The target was a PadR N-terminal domain-containing transcription regulator: MEKSLRERLVKSHLDLIVLWLLKTKPRWGYEINIEIRERFKVYLSAGTLYPLLHSLEDKRYLEGVWESEKGRGRRIYRITPEGELFLSAGEKASQELLRKLSSNSEQT

The starting binder was a 116-residue nanobody: EVQLVESGGGLVQPGRSLTLSCAASGFSGIFLIAGWYRQAPGKQRELVAAIIDDYPEYADSVKGRFTISRDNAKNSIYLQMNSLRPEDTALYYCAAGSEDGEFDYWGQGTQVTVSS

Structure prediction before any mutation:
């Protein structure tokens, strides 16, 4: 029961979680998926993660750059200033929702 | 063992088209990442086009002229090259990766020469 609820909460906030992870440092898609699994105990398929990354890039909240390296290549994602604003707004909205759900009275 | 073999290169006149193909063998899954690199004489290898999952990306120099695609049933990766220019002359390499979003496998290359 709590595993199902945790998974739903994580999946409903994936855009914020991804941007939050990228705020600390640039990451490639595999690393993002590993961090979500380790920190939130939620497994994401590539079919869930990469459409989200593409959507966030289309919105300009993050950008991808192909890593320049001999004989190797991977796409490194980083948060943009627009993405940081969206993350901050999302954190505020989420805190307000939880504050209202936790209220026992009409004081708030 | 996974092997990537390119084909479809050749000598063509400016403004013409070529389709490069890359056949994968020794791998029965679906590649998460696929791409084409090129290296001109005396220059460093550069990314031409790549696809992660189903989302393609292109170098600025080829946008609107080249299209990457793949056929997972045939384990094949394609590069449609239209409106070819002398500057597109290079050895073209196919590359692919399975699960991690990094290119694990590389072909030996196919030569494309654009000359009038």
């Amino acid at each position: 029961m709590e595993k199902s609820l945790r998974e739903r909460l994580v999946k409903s906030h994936l855009d914020l979680i991804v941007l939050w992870l990228l705020k600390t440092k640039p990451r490639w898609g595999y690393e993002i998926n590993i961090e979500i699994r380790e920190r939130f105990k939620v497994y994401l398929s590539a079919g869930t993660l990469y459409p989200l990354l593409h959507s966030l890039e289309d919105k300009r909240y993050l950008e991808g750059v192909w890593e320049s390296e001999k004989g190797r290549g991977r796409r490194i994602y980083r948060i943009t200033p627009e993405g940081e604003l969206f993350l901050s707004a999302g954190e505020k909205a989420s805190q307000e929702l939880l504050r209202k759900l936790s209220s026992n009275s009409e004081q708030t | 063992e996974v092997q990537l073999v390119e084909s479809g290169g050749g000598l063509v006149q400016p403004g013409r088209s070529l389709t490069l193909s890359c056949a994968a063998s020794g791998f029965s899954g679906i590649f998460l990442i696929a791409g084409w690199y090129r290296q001109a004489p005396g220059k460093q290898r550069e990314l031409v086009a790549a696809i992660i999952d189903d989302y393609p990306e292109y170098a600025d120099s080829v946008k609107g002229r080249f299209t990457i695609s793949r056929d997972n049933a045939k384990n094949s990766i394609y590069l449609q090259m239209n409106s070819l220019r002398p500057e597109d002359t290079a050895l073209y390499y196919c590359a692919a990766g399975s699960e991690d979003g990094e290119f694990d496998y590389w072909g030996q290359g196919t030569q494309v020469t654009v000359s009038s």

The site on the target comprised Tyr30, Ala46, Gly47, Tyr50, Pro51 and His54 in helices, Trp66, Arg75 and Tyr77 in strands, and Trp28, Glu69, Arg72, Gly73 and Arg74 in loops. Numbering runs sequentially along each chain, following no antibody scheme.

Each mutant was made from, and compared with, the best binder so far, called the incumbent. All structures and outcomes were computational predictions, with no assay behind them.

## Tyrosine 55 to asparagine

Tyr55, in the binder's CDR2 loop, lay against the target's Pro51 and His54. After its mutation to asparagine, the predicted complex stayed about as stable as before. Asn55 left Pro51 but hydrogen-bonded to His54. Elsewhere, new framework hydrogen bonds to the backbone of target Glu67 and Ser68 may have offset lost packing against target Arg75.

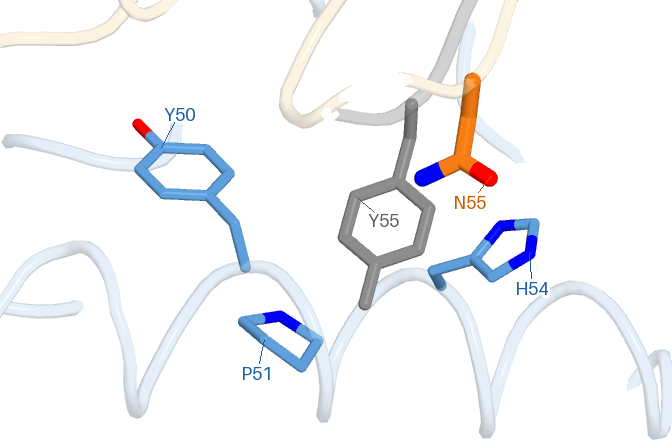
Tyrosine 55 (gray) to asparagine (orange), with target Tyr50, Pro51 and His54 (blue). Dashes in these pictures mark polar contacts in a single prediction; the text goes by what most predictions agree on, which may be fewer bonds.

## Aspartate 100 to glutamate

Here glutamate replaced CDR3's Asp100, which rested on target Trp28 and Tyr30. Predicted binding was essentially unaffected. Glu100 met the same rings, suggesting room for a longer acidic side chain.

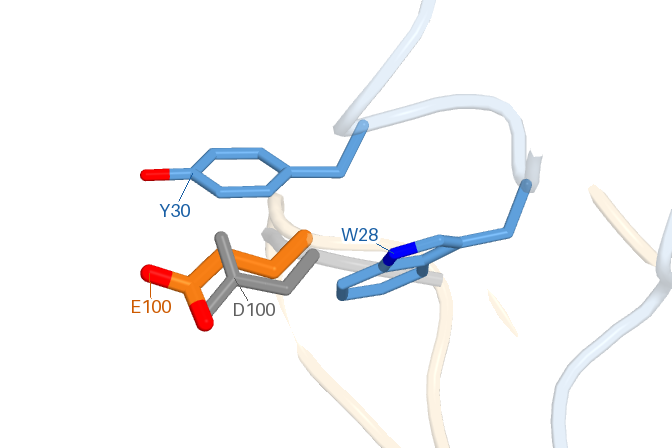
Aspartate 100 to glutamate, beside target Trp28 and Tyr30.

## Aspartate 100 to isoleucine

The same aspartate, against target Trp28 and Tyr30, next became isoleucine. The predicted effect was much weaker binding. The binder could not be placed reliably. Since glutamate was tolerated, the loop may have needed a polar residue, or one without branching next to the backbone.

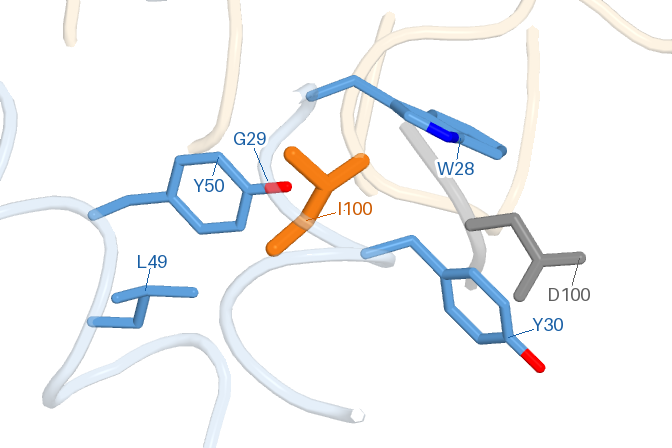
Aspartate 100 to isoleucine, overlaid on the incumbent's pose near target Trp28, Tyr30 and Tyr50.

## Alanine 50 to phenylalanine, glutamate 57 to tyrosine

In CDR2, Ala50 touched target Trp66, while Glu57 formed a salt bridge with target Arg75 and lay near the target's own Glu57. According to the structural model, the two aromatic replacements greatly decreased binding. No dependable arrangement emerged. Crowding around Trp66 was a plausible cause, though neither mutation was tested alone.

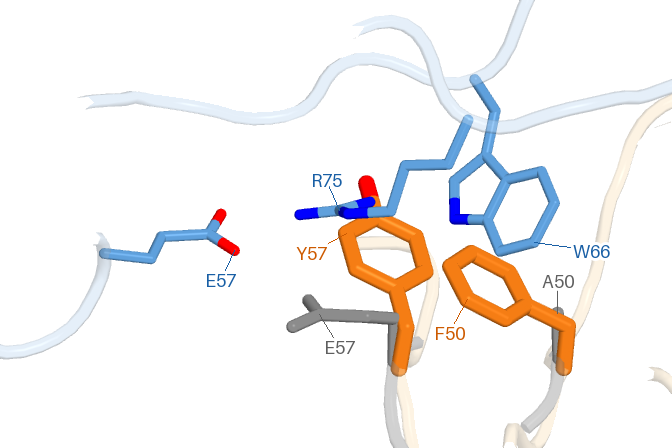
Alanine 50 to phenylalanine and glutamate 57 to tyrosine, overlaid on the incumbent's pose near target Glu57, Trp66 and Arg75.

## Aspartate 53 to phenylalanine, tyrosine 55 to serine

CDR2's Asp53 touched target Tyr50, and its neighbor Tyr55 covered target Pro51 and His54. Introducing phenylalanine and serine lowered the predicted affinity. Phe53 spread across target Ala46, Gly47, Tyr50 and Pro51, whereas Ser55 retained only His54. The loss at position 55 may have outweighed the added packing, but the two effects could not be separated.

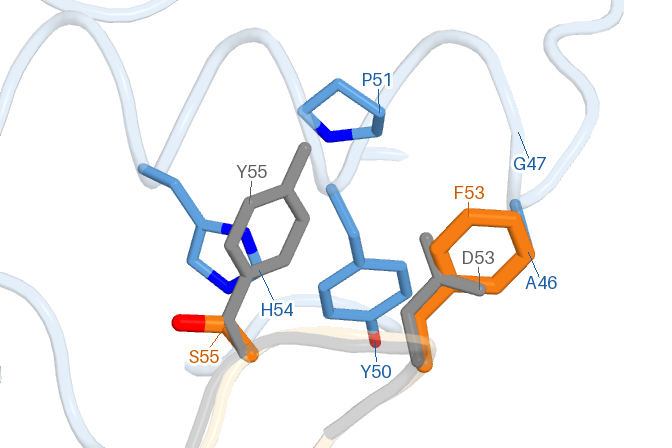
Aspartate 53 to phenylalanine and tyrosine 55 to serine, with target Ala46, Gly47, Tyr50, Pro51 and His54.

## Isoleucine 33 to glutamate

Ile33 of CDR1 leaned on target Trp66. With glutamate there, the binder likely ranked far below the incumbent. Its position on the target became uncertain, perhaps because a carboxylate beside the indole ring would shed water without finding a compensating charge.

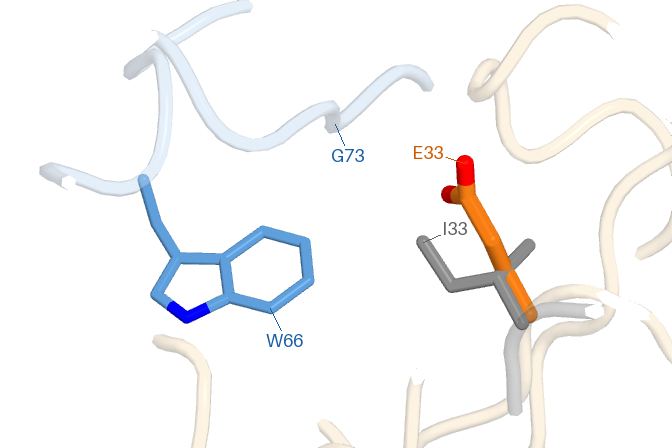
Isoleucine 33 to glutamate, overlaid on the incumbent's pose near target Trp66 and Gly73.

## Aspartate 53 to tyrosine

Binder Asp53, in contact only with target Tyr50, became tyrosine. Owing to this mutation, the modelled complex strengthened, and the mutant became the incumbent. Tyr53 covered target Ala46, Gly47, Tyr50 and Pro51. Small residues leave a helix surface open, and a flat ring probably fitted this one better than a short, charged group.

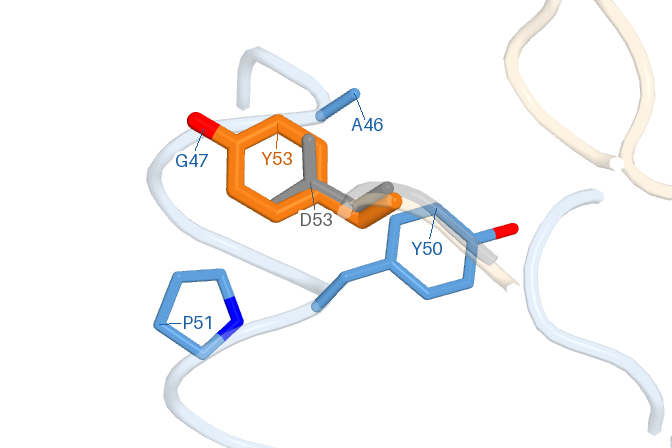
Aspartate 53 to tyrosine, with target Ala46, Gly47, Tyr50 and Pro51.

## Phenylalanine 103 to tryptophan

Here tryptophan replaced CDR3's Phe103, which touched target Trp66 and Gly73 and shared a backbone hydrogen bond with the latter. Predicted binding was diminished. Trp103 kept both neighbors and reached target Arg72, but the hydrogen bond disappeared, suggesting that the larger ring displaced the backbone.

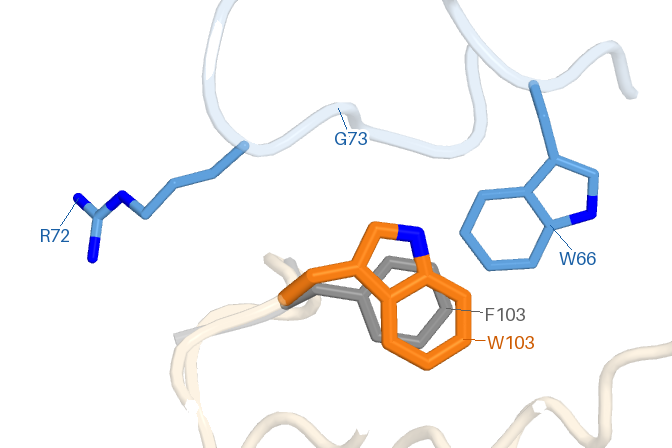
Phenylalanine 103 to tryptophan, with target Trp66, Arg72 and Gly73.

## Tyrosine 53 to arginine

The incumbent's Tyr53, lying over target Ala46, Gly47, Tyr50 and Pro51, became arginine. The computed effect was weaker binding. Arg53 lost Pro51, and its flexible, charged chain presumably suited this largely nonpolar patch less well than a ring.

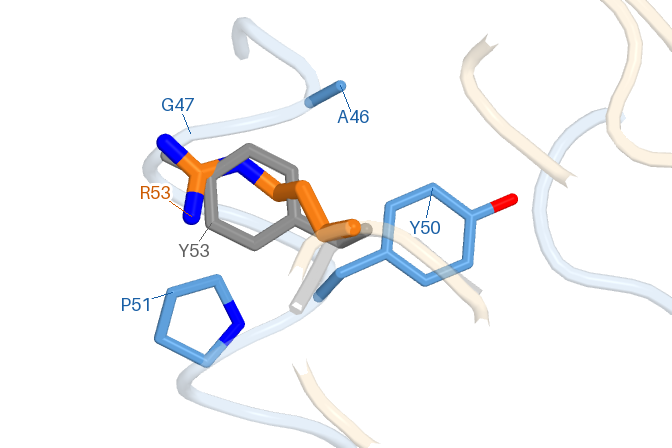
Tyrosine 53 to arginine, with target Ala46, Gly47, Tyr50 and Pro51.

## Isoleucine 52 to leucine, phenylalanine 103 to methionine

CDR2's Ile52 sat among target Tyr50, Trp66 and Arg75, while binder Phe103 met target Trp66 and Gly73. Introducing leucine and methionine raised the predicted affinity, and both were carried forward. Leu52 kept the same partners. Met103 preserved the backbone bond to Gly73 but left Trp66, and binder Glu102 lost its salt bridge to target Arg74. These contacts did not explain the gain.

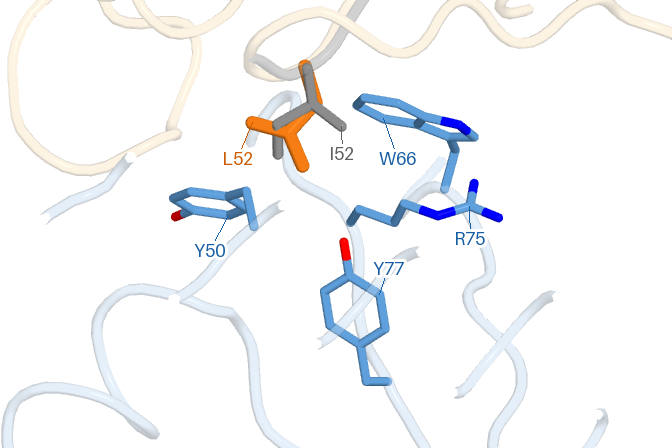
Isoleucine 52 to leucine, with target Tyr50, Trp66, Arg75 and Tyr77.

## Leucines 32 and 52 to isoleucine

CDR1's Leu32 touched target Tyr50, and CDR2's Leu52 touched target Tyr50, Trp66 and Arg75. With isoleucine at both positions, the binder likely ranked below the incumbent. The partners were unchanged, so side-chain shape may have mattered. Together with the preceding mutant, this hinted at a preference for leucine at 52 without isolating it.

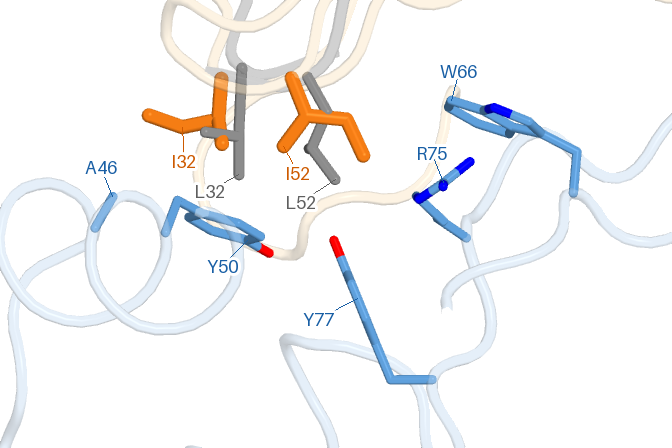
Leucines 32 and 52 to isoleucine, with target Ala46, Tyr50, Trp66, Arg75 and Tyr77.

## Glutamate 57 to serine

Binder Glu57, paired with target Arg75 but close to the target's Glu57, became serine. Owing to this mutation, the predicted complex strengthened, giving a new incumbent. Ser57 touched target Trp66 and hydrogen-bonded to it. Further hydrogen bonds joined framework Gln44 and Arg45 to target Glu69, and the backbone of binder Met103 to that of target Arg72. These bonds and relief from charge repulsion probably outweighed the lost salt bridge.

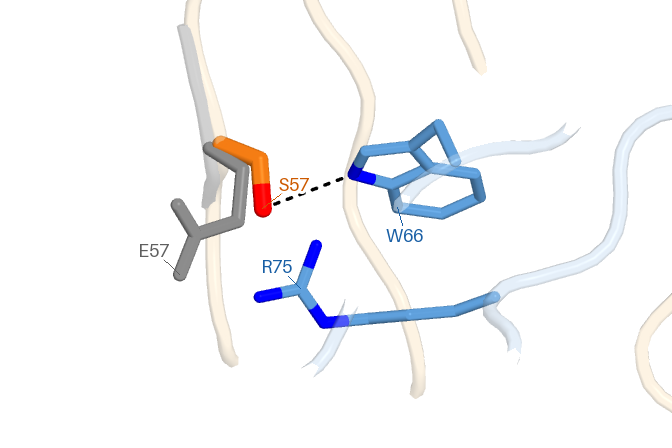
Glutamate 57 to serine, with target Trp66 and Arg75.

## Leucine 52 to phenylalanine, glycine 101 to tryptophan

Binder Leu52 nestled among target Tyr50, Trp66 and Arg75, while CDR3's Gly101 only grazed target Trp28, Gly73 and Arg74. According to the structural model, enlarging both sharply decreased binding. No reliable complex was obtained, and either ring might have been too bulky.

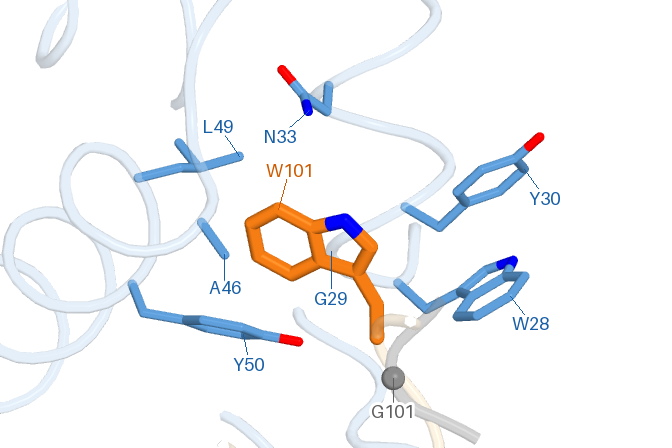
Glycine 101 to tryptophan, overlaid on the incumbent's pose near target Trp28, Tyr30, Leu49 and Tyr50.

## Isoleucine 33 to serine

Binder Ile33 still rested on target Trp66. Introducing serine kept the predicted affinity about level, and the incumbent stood. Ser33 scarcely reached the ring, and the framework bonds to target Glu69 vanished. In possible compensation, binder Met103 met Trp66 and binder Ser57 hydrogen-bonded to target Arg75. Glutamate's earlier penalty at position 33 thus probably reflected charge more than lost packing.

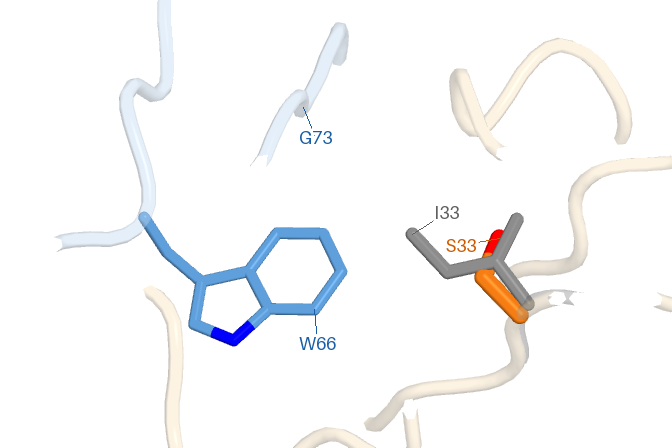
Isoleucine 33 to serine, with target Trp66 and Gly73.

## Glycine 101 to leucine, glutamate 102 to tyrosine

Binder Gly101 made only glancing contact, whereas its neighbor Glu102 touched target Trp28 and, in this incumbent, formed salt bridges with both target Arg72 and Arg74. With leucine and tyrosine, the binder likely ranked far below the incumbent. Tyr102 retained Trp28 and Arg72 but neither salt bridge. Leu101 reached target Tyr50 as binder Leu32 left it, and binder Gln44 lost target Glu69. Both lost charge pairing and rearranged packing may have contributed.

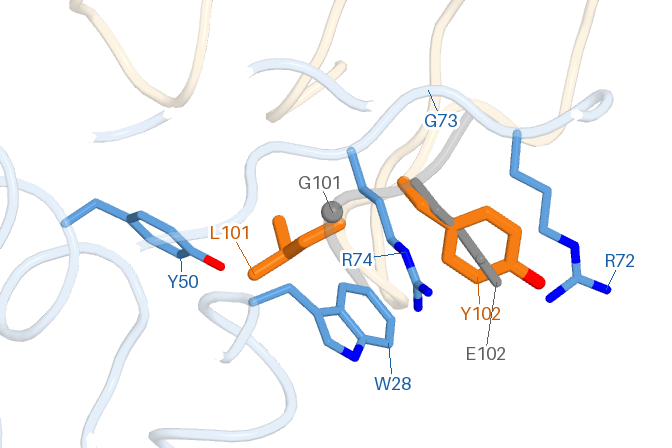
Glycine 101 to leucine and glutamate 102 to tyrosine, with target Trp28, Tyr50, Arg72, Gly73 and Arg74.

## Tyrosine 55 to arginine

Here arginine replaced binder Tyr55, which lay on target Pro51 and His54. Predicted binding was little affected, and tyrosine was retained. Arg55 kept His54 and formed a salt bridge with target Asp58, while binder Asp54 gained a hydrogen bond to His54. These polar gains apparently only balanced the loss of Pro51.

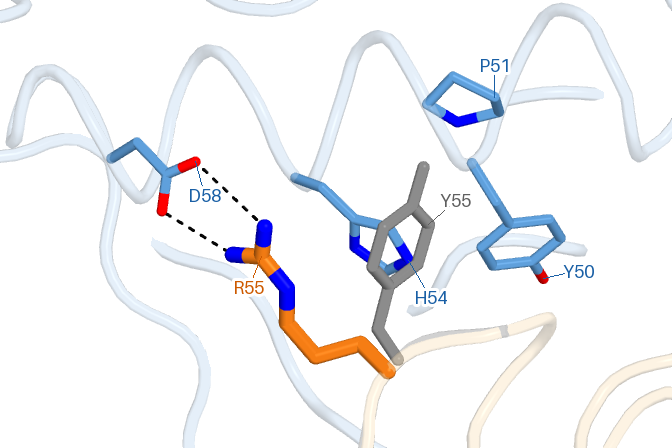
Tyrosine 55 to arginine, with target Tyr50, Pro51, His54 and Asp58.

## Serine 57 to proline

Binder Ser57, hydrogen-bonded to target Trp66, became proline. The predicted effect was far weaker binding. The model did not settle on a trustworthy placement. Proline lacks both a hydroxyl and a backbone NH, so it may have removed the bond while also distorting CDR2.

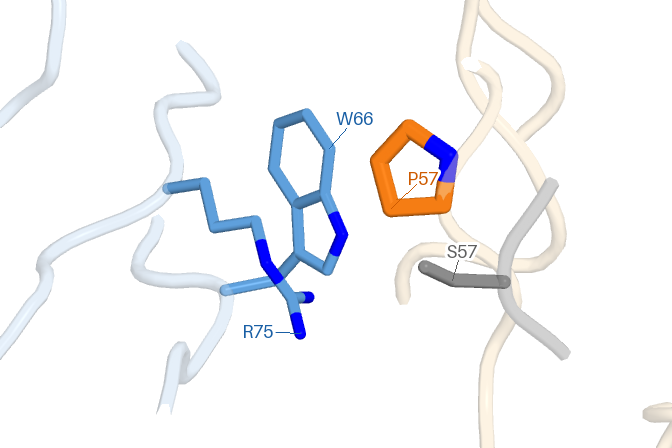
Serine 57 to proline, overlaid on the incumbent's pose near target Trp66 and Arg75.

## The resulting binder

The best design carried Leu52, Tyr53, Ser57 and Met103, and was predicted to bind far better than the starting nanobody, through a confidently modelled interface.

Its sequence was: EVQLVESGGGLVQPGRSLTLSCAASGFSGIFLIAGWYRQAPGKQRELVAAILYDYPSYADSVKGRFTISRDNAKNSIYLQMNSLRPEDTALYYCAAGSEDGEMDYWGQGTQVTVSS

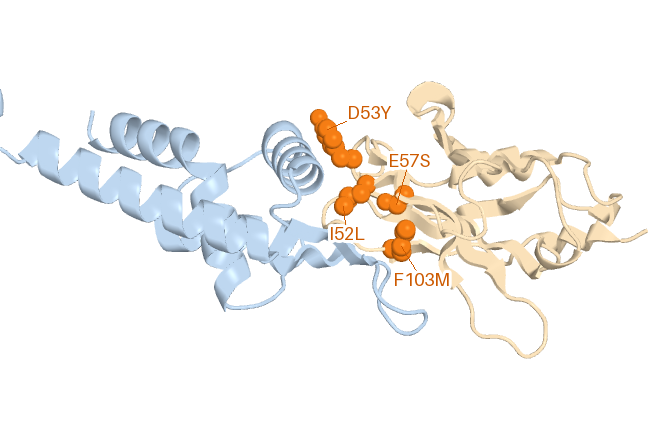
The final complex, with the target pale blue, the binder pale orange and the mutated side chains as orange spheres.

The predictions favored a compact nonpolar core around target Tyr50 and Trp66, supplied by binder Leu32, Ile33, Leu47, Ala50 and Leu52. Beside it they favored tyrosine at binder position 53 to cover the helix, and a small hydrogen-bonding serine at 57. In CDR3, the preferred arrangement had an acidic residue at 100, glycine at 101, Glu102 and Asp104 pairing with the target's loop arginines, and methionine at 103 with its backbone bonded to that loop. Framework Gln44 and Arg45 added bonds to target Glu69.

Binder position 55 tolerated asparagine or arginine, and 33 tolerated serine. The predictions disfavored glutamate at 33, arginine at 53, proline at 57, isoleucine at 100 and tryptophan at 103, along with paired bulky replacements at 50 and 57, 52 and 101, or 101 and 102.